# Reshaping a nanobody against an L7Ae family protein

The starting design is a nanobody that settles into no reliable position on its target, a ribosomal L7Ae/L30e/S12e/Gadd45 family protein from Bacillota. All structures here are computed, and every outcome comes from assessing a modelled interface rather than from measurement.

Target sequence: MKDKVLNYLGLAARGRLLVSGYNTCVFMIDKRKVRLLVIAEDLSENSIKKITGIAERKNVPYRIYGSMRELSHMTGKTDSGIFGVTDENLAKVISEKIDHRES

Starting design: QVQLQESGGGLVQAGGSLRLSCAASGTILSDYNMGWYRQAPGKQREWVAGILTDSVAAYADFVKGRFTISRDNAKNTVFLQMNSLKPEDTAVYYCNRLNPANGEPIGPWGKGTQVTVSS

Co-folded model of the target and the binder:
Amino acid sequence: MKDKVLNYLGLAARGRLLVSGYNTCVFMIDKRKVRLLVIAEDLSENSIKKITGIAERKNVPYRIYGSMRELSHMTGKTDSGIFGVTDENLAKVISEKIDHRES
Amino acid sequence: QVQLQESGGGLVQAGGSLRLSCAASGTILSDYNMGWYRQAPGKQREWVAGILTDSVAAYADFVKGRFTISRDNAKNTVFLQMNSLKPEDTAVYYCNRLNPANGEPIGPWGKGTQVTVSS
Repeated sequence: MKDKVLNYLGLAARGRLLVSGYNTCVFMIDKRKVRLLVIAEDLSENSIKKITGIAERKNVPYRIYGSMRELSHMTGKTDSGIFGVTDENLAKVISEKIDHRES
Repeated sequence: QVQLQESGGGLVQAGGSLRLSCAASGTILSDYNMGWYRQAPGKQREWVAGILTDSVAAYADFVKGRFTISRDNAKNTVFLQMNSLKPEDTAVYYCNRLNPANGEPIGPWGKGTQVTVSS
């Protein structure tokens, strides 16, 4: 059900409830504004380890979901595979929907 | 031909309430994520609130706790309940359907409904 997760991310992007890029996400994590990181599946292993390490140290939930192409298309953000959802409600429903896709 | 008609605007004192409606013809709104937008003179149109087909809603920070988006699928209508209005909420308000593939407004835009909040 890729449409639901991408739809939620699109809604977040429209509302400026989504930040993108490694440096911006790290900055917003330090500000305690990120409720969920969404990380593209096709990032390099090294890039994934860097951002998930930060997320784990700061107790920020994360999910690895989607390709950079899909996420960039839906959100209108280019050159990024790392997204921070800043809205608590959207973060919750995105997490739940991603977890249910594994079923 | 898809047509969206916004209504319910008006002049209200600060602290007051208004309920906006977005009625559609030529499309079934329950099939779409929906958004409310606003545009003040000299400013860009900005997103205010959105509601997904499963009724999950999100709000811009500047309206959280004051505005509520809802839908009545039987009447093919989306609403924006606006409470605790402030002068900075003065704008023309528009609704739109959102593209499921990228979240962008699909169009066409309606004429909008003017909300004017006086101090």

Residues are numbered sequentially along each chain, not by an antibody scheme. Every substitution is made in the binder, on the current lead, meaning the best design so far.

## 1. Positions 58 and 102

What follows from A to M at position 58 in CDR2 and N to D at position 102 in CDR3, where no contacts can yet be assigned?

Predicted affinity decreases, and the starting design remains the current lead. The binder's placement is still too uncertain to explain why.

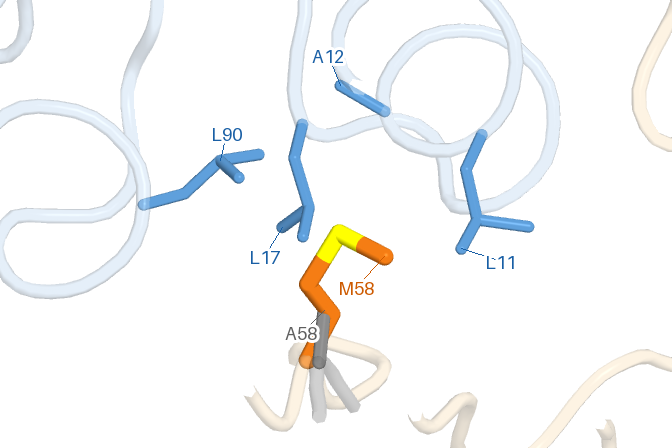
A to M at position 58, with the old side chain gray, the new one orange, and target L11, A12, L17 and L90 blue. Only one of the repeated predictions is pictured each time, with dashes for its possible hydrogen bonds; some don't hold up in repeat predictions, and the text doesn't count them.

## 2. Position 54

Binder D54, in CDR2, also has no established partner. What does D to T at position 54 do?

It decreases predicted affinity and is dropped. Neither version docks reliably, so contacts offer no reason.

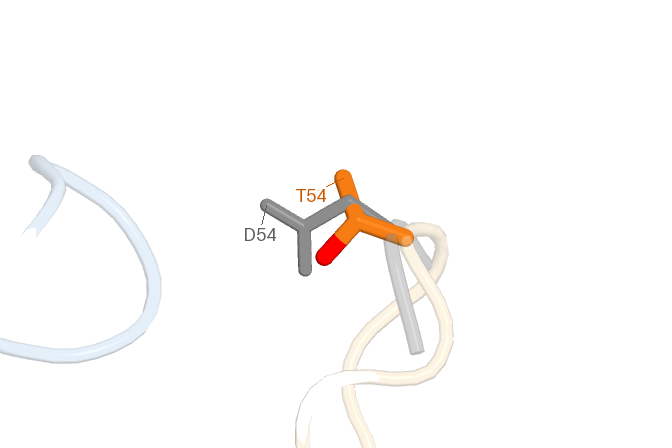
D to T at position 54, with the old binder laid onto the new pose and no target residue near enough to draw.

## 3. Positions 54 and 104

With contacts still undefined, how does D to S at position 54 fare alongside E to D at position 104 in CDR3?

Again predicted affinity decreases, and the starting design stays. The complex remains uncertain, and neither substitution can be singled out.

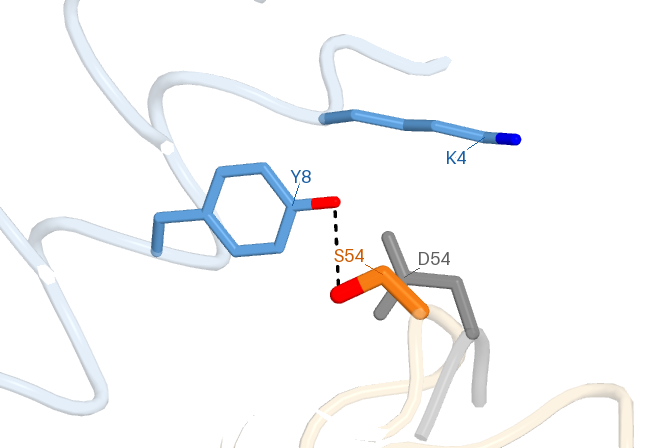
D to S at position 54, with target K4 and Y8.

## 4. Position 59

What happens with Y to A at position 59, which removes a CDR2 aromatic ring of unknown contacts?

Predicted affinity increases greatly, making this the current lead. The binder now takes a definite position, in which A59 only grazes target G15 and L17. Since alanine contributes so little contact, the likely benefit is removing a ring that obstructed this approach.

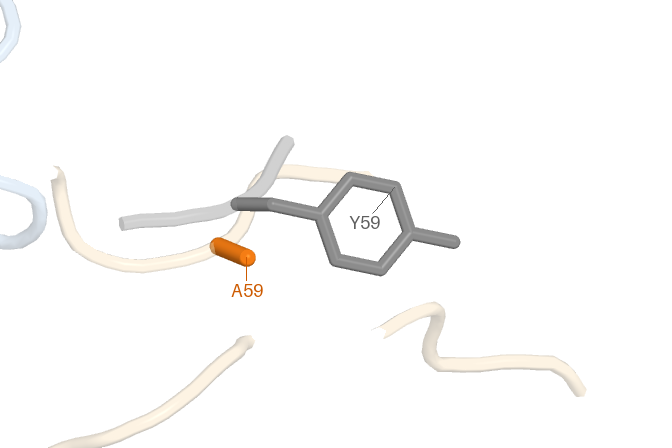
Y to A at position 59, with no target residue near enough to draw.

## 5. Positions 54 and 100

Binder D54 now forms a salt bridge with target K4 and a hydrogen bond to target Y8, while P100 in CDR3 has no lasting contact. What comes of D to E at position 54 with P to I at position 100?

A large decrease in predicted affinity rules the pair out. The binder loses its defined placement. Glutamate keeps the charge but may reach too far, or losing proline may loosen CDR3.

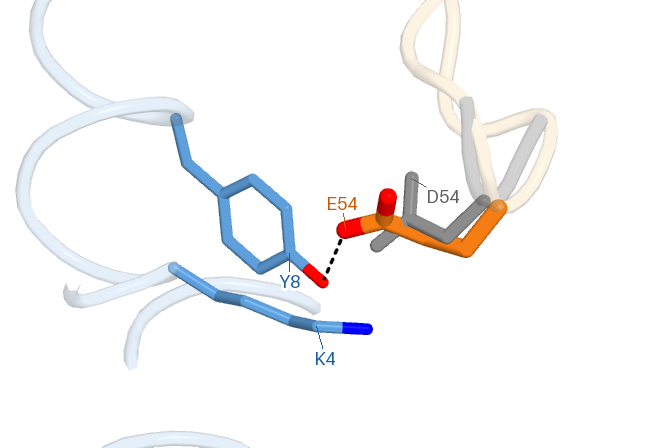
D to E at position 54, with target K4 and Y8.

## 6. Position 101

In CDR3, A101 brushes target H73. What is the effect of A to T at position 101?

Predicted affinity is essentially unchanged, so alanine stays. Threonine skims target H73 and M74, probably too lightly to matter.

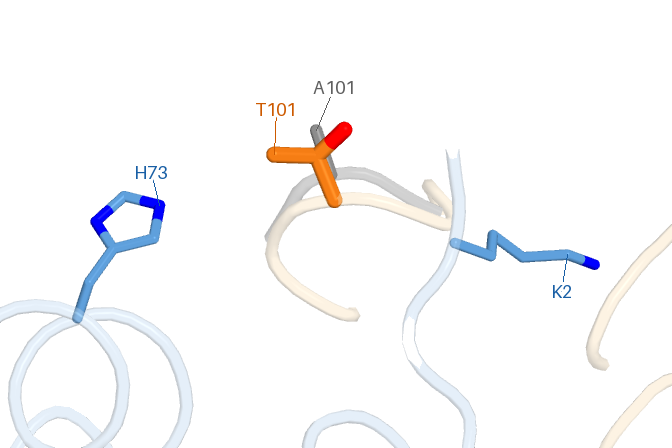
A to T at position 101, with target K2 and H73.

## 7. Positions 98 and 106

Neither L98 nor I106 in CDR3 consistently touches the target. What do L to D at position 98 and I to L at position 106 bring?

Together they increase predicted affinity, and both enter the current lead. Binder D98 forms a salt bridge with target R14, although binder N102 loses its backbone hydrogen bond to that arginine. Binder L106 finds no steady partner. The new charge pair is the likelier cause, but it is not tested alone.

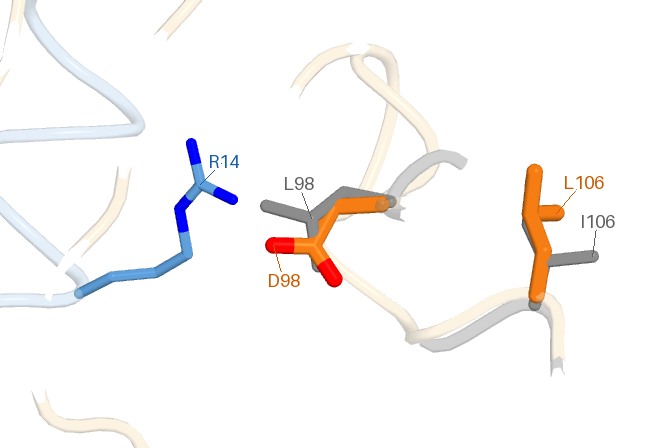
L to D at position 98 and I to L at position 106, with target R14.

## 8. Positions 52 and 54

In CDR2, L52 rests against target N7, Y8 and L11, while D54 holds target K4 and Y8. How does the binder respond to L to F at position 52 with D to A at position 54?

Its predicted affinity decreases sharply, and both are discarded. No dependable arrangement remains. Phenylalanine may crowd the target helix, and alanine cannot make aspartate's polar bonds; either could be responsible.

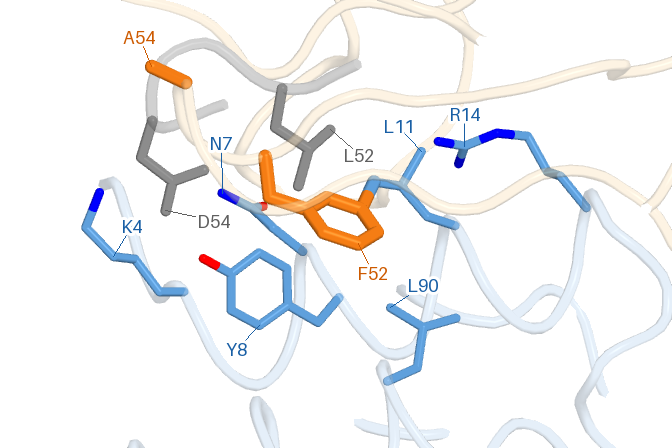
L to F at position 52 and D to A at position 54, with target K4, N7, Y8, L11, R14 and L90.

## 9. Positions 58 and 103

Binder A58 lies against target L11, and G103 in CDR3 just reaches target R14. What results from A to P at position 58 and G to P at position 103?

The result is a large decrease in predicted affinity, so the current lead stands. Binder P58 meets target L90, while P103 contacts target G10 and M74 and makes a backbone hydrogen bond to target R14.

The whole binder shifts, bringing its V56 onto target N89 and its A60 onto target G15. Meanwhile binder L52 leaves target N7 and L11, and binder D54 loses its bridge to target K4. Those losses appear to outweigh the gains.

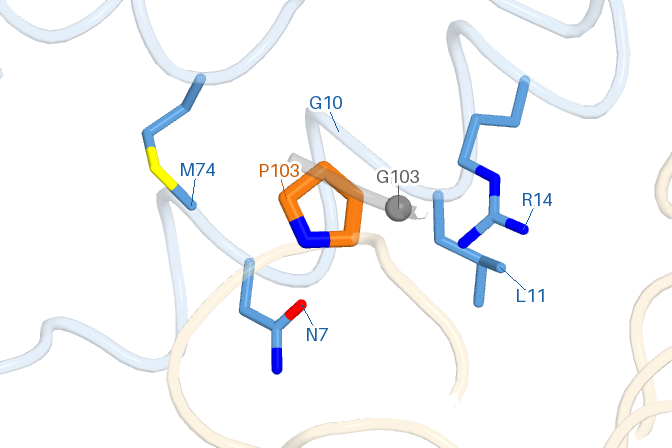
G to P at position 103, with target N7, G10, L11, R14 and M74.

## 10. Positions 100 and 103

Binder P100 has no stable partner, and G103 only brushes target R14. What about P to L at position 100 with G to Q at position 103?

Predicted affinity increases, and the current lead takes both. Binder L100 settles against target N7, and both new residues make backbone hydrogen bonds to target R14. Replacing proline and glycine plausibly lets the loop present its backbone to the arginine, though the credit cannot be divided.

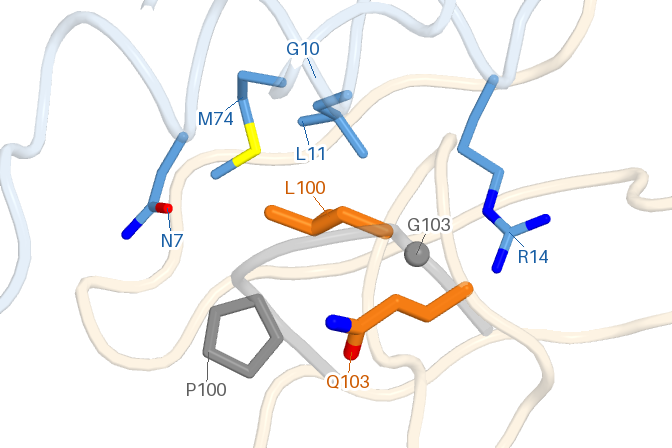
P to L at position 100 and G to Q at position 103, with the old binder laid onto the new pose beside target N7, G10, L11, R14 and M74.

## 11. Position 50

In CDR2, G50 makes faint contact with target L11. What does G to R at position 50 change?

Predicted affinity decreases steeply, so glycine stays. The binder no longer docks convincingly, which suggests too little room here for a long, charged side chain.

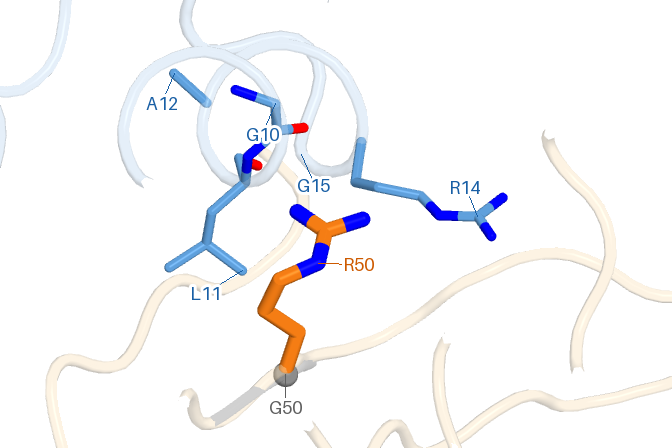
G to R at position 50, laid onto the earlier design's pose beside target G10, L11, A12, R14 and G15.

## 12. Positions 54 and 98

Binder D54 bridges to target K4 and engages target Y8, while binder D98 bridges to target R14. How do D to E at position 54 and D to F at position 98 fare?

They greatly decrease predicted affinity and are not kept. Binder E54 retains the hydrogen bond and packing with target Y8 but not the salt bridge, and F98 finds no steady contact. Binder Q103 gains packing against target R14, while framework K64 loses its bridge to target D87. The missing charge pairs probably explain the decrease.

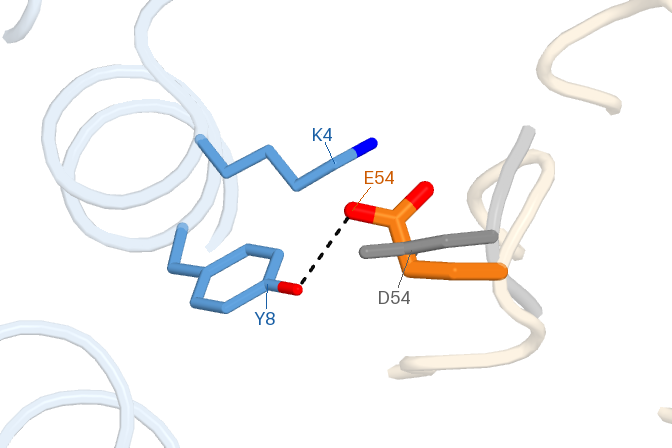
D to E at position 54, with target K4 and Y8.

## 13. Position 50

Binder G50 still lies just within reach of target L11. What happens with G to Y at position 50?

There is a large decrease in predicted affinity, and the current lead is unchanged. The binder's placement becomes uncertain. Because neutral tyrosine behaves like charged arginine, bulk is the likely shared problem.

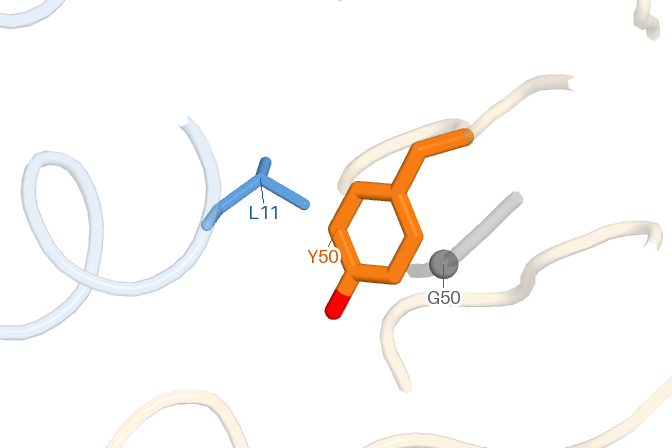
G to Y at position 50, with target L11.

## 14. Positions 57 and 100

In CDR2, A57 grazes target L11 and L90. Binder L100 contacts target N7 and makes a backbone hydrogen bond to target R14. What follows from A to T at position 57 with L to P at position 100?

Predicted affinity decreases, and neither is retained. Binder T57 makes the same light contacts as alanine. Binder P100 merely skims target N7 and M74 and lacks the backbone bond, although binder Y37 gains a hydrogen bond to target R14. The contacts point toward position 100 without excluding a cost from threonine.

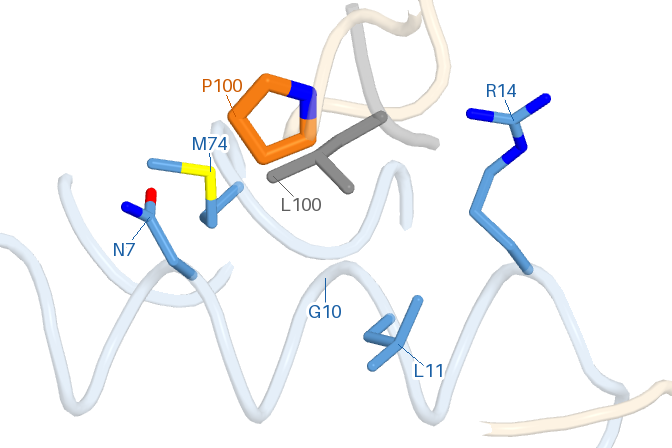
L to P at position 100, with target N7, G10, L11, R14 and M74.

## 15. Position 54

Binder D54 pairs with target K4 while lying against and hydrogen bonding to target Y8. What does W offer in the substitution D to W at position 54?

Predicted affinity decreases greatly, so aspartate stays. Tryptophan spreads over target K4, N7 and Y8 and keeps a hydrogen bond to the tyrosine, and binder L100 gains contact with target L11. The salt bridge is gone, however. This lone substitution suggests that extra packing cannot replace the charge pair.

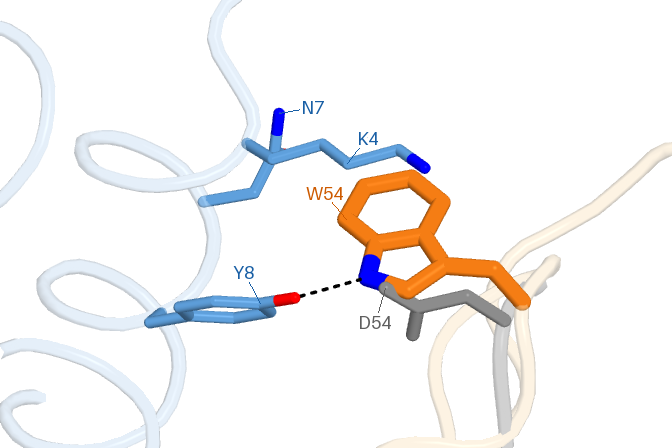
D to W at position 54, with target K4, N7 and Y8.

## 16. Positions 58 and 102

Binder A58 sits on target L11, and N102 lightly touches target H73 and M74. What comes of A to I at position 58 with N to Q at position 102?

The pair sharply decreases predicted affinity and is set aside. Binder I58 reaches target L11, L17 and L90, but Q102 has no lasting contact, and framework D61 stops resting on target R16. Isoleucine may wedge the surfaces apart, though glutamine could also contribute.

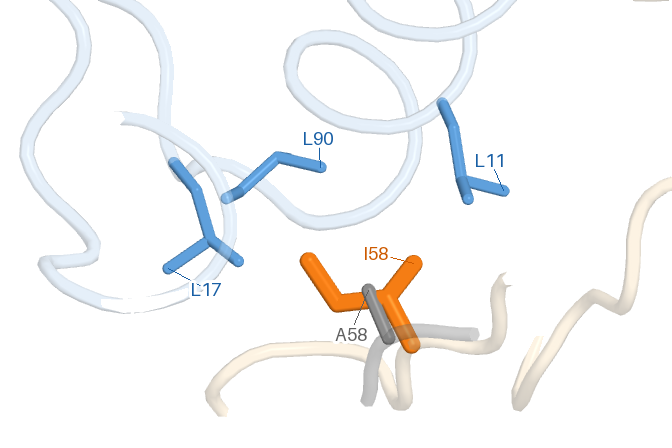
A to I at position 58, with target L11, L17 and L90.

## 17. Positions 54 and 100

Binder D54 engages target K4 and Y8, and binder L100 engages target N7 and R14. What is the effect of D to V at position 54 with L to G at position 100?

Predicted affinity decreases by a wide margin, and the current lead holds. The model no longer places the binder reliably. Valine cannot form the salt bridge and glycine has no side chain to pack, so both loops may lose their grip.

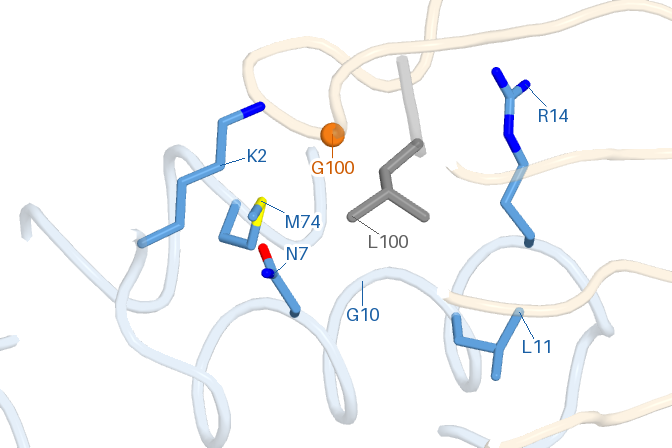
L to G at position 100, laid onto the earlier design's pose beside target K2, N7, G10, L11, R14 and M74.

## 18. Position 58

The binder's A58 nestles against target L11. How does A to S at position 58 compare?

Serine decreases predicted affinity, so alanine remains. The new residue keeps the contact with target L11 and adds target L90, but its polar hydroxyl is probably costly to bury among leucines.

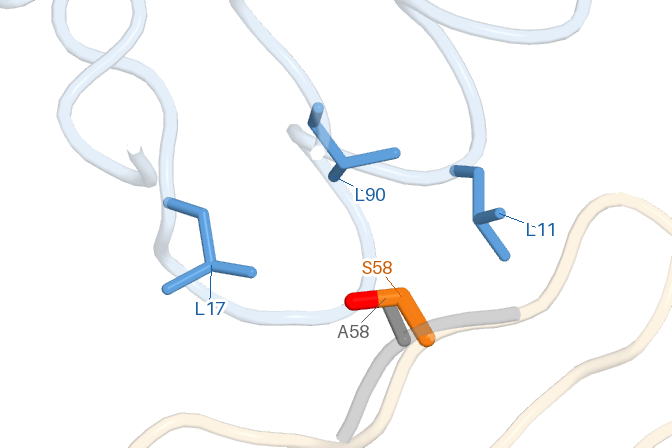
A to S at position 58, with target L11, L17 and L90.

## 19. Positions 54 and 99

Binder D54 holds target K4 and Y8, while N99 in CDR3 grazes target R14. What do D to N at position 54 and N to T at position 99 produce?

They produce a decrease in predicted affinity and are dropped. Binder N54 keeps the hydrogen bond to target Y8 but loses the packing and the salt bridge. Binder T99 still grazes target R14, and binder N102 gains contact with target G76. Asparagine is close to aspartate in shape, so lost charge is the likely cause, though threonine's share is unknown.

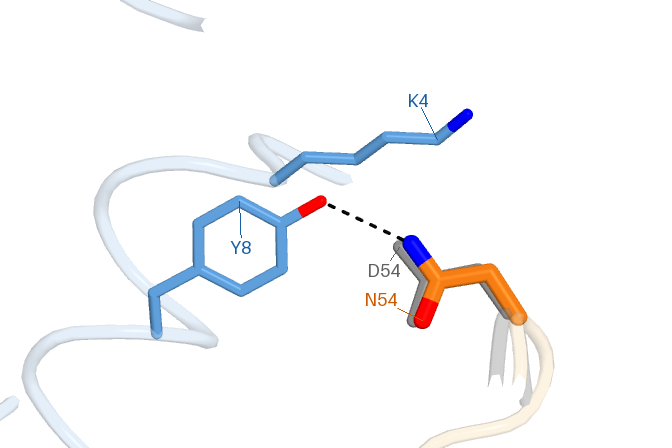
D to N at position 54, with target K4 and Y8.

## What this target wants from a binder

Design 10 is the best overall, with a large increase in predicted affinity over the start and a confidently modelled interface. It carries Y to A at position 59, L to D at position 98, P to L at position 100, G to Q at position 103 and I to L at position 106.

Final design: QVQLQESGGGLVQAGGSLRLSCAASGTILSDYNMGWYRQAPGKQREWVAGILTDSVAAAADFVKGRFTISRDNAKNTVFLQMNSLKPEDTAVYYCNRDNLANQEPLGPWGKGTQVTVSS

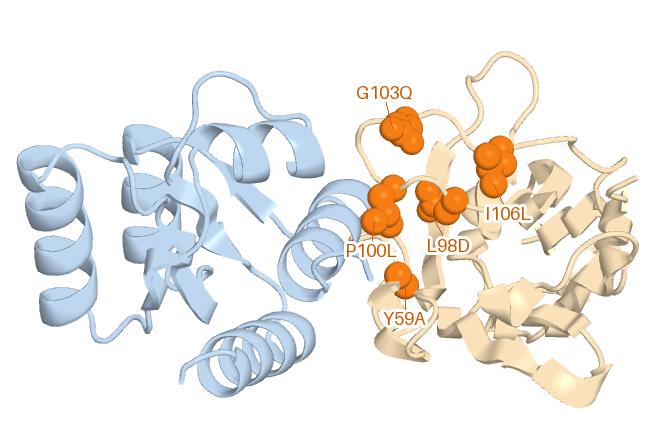
The whole final complex, with the target pale blue, the binder pale orange and side chains that differ from the start as orange spheres.

The predictions favor a snug hydrophobic patch around target L11, supplied by binder W47, L52 and A58, with binder V56 covering target Y8 and V93. Around it they favor matched charges: binder D54 with target K4, binder D98 with target R14, and framework K64 with target D87. Aspartate looks especially suited to position 54, since every design replacing it fares worse, even with glutamate, although most also carry another substitution.

Backbone hydrogen bonds complete the modelled interface. Framework D61 bonds to target G15 while resting on target R16, and binder L100 and Q103 bond to target R14, with the leucine also covering target N7.

Finally, the predictions favor keeping parts of CDR2 small, with glycine at position 50 and alanine at positions 58 and 59. They argue against bulk at those sites, a polar group at position 58, and any trade of a salt bridge for more packing.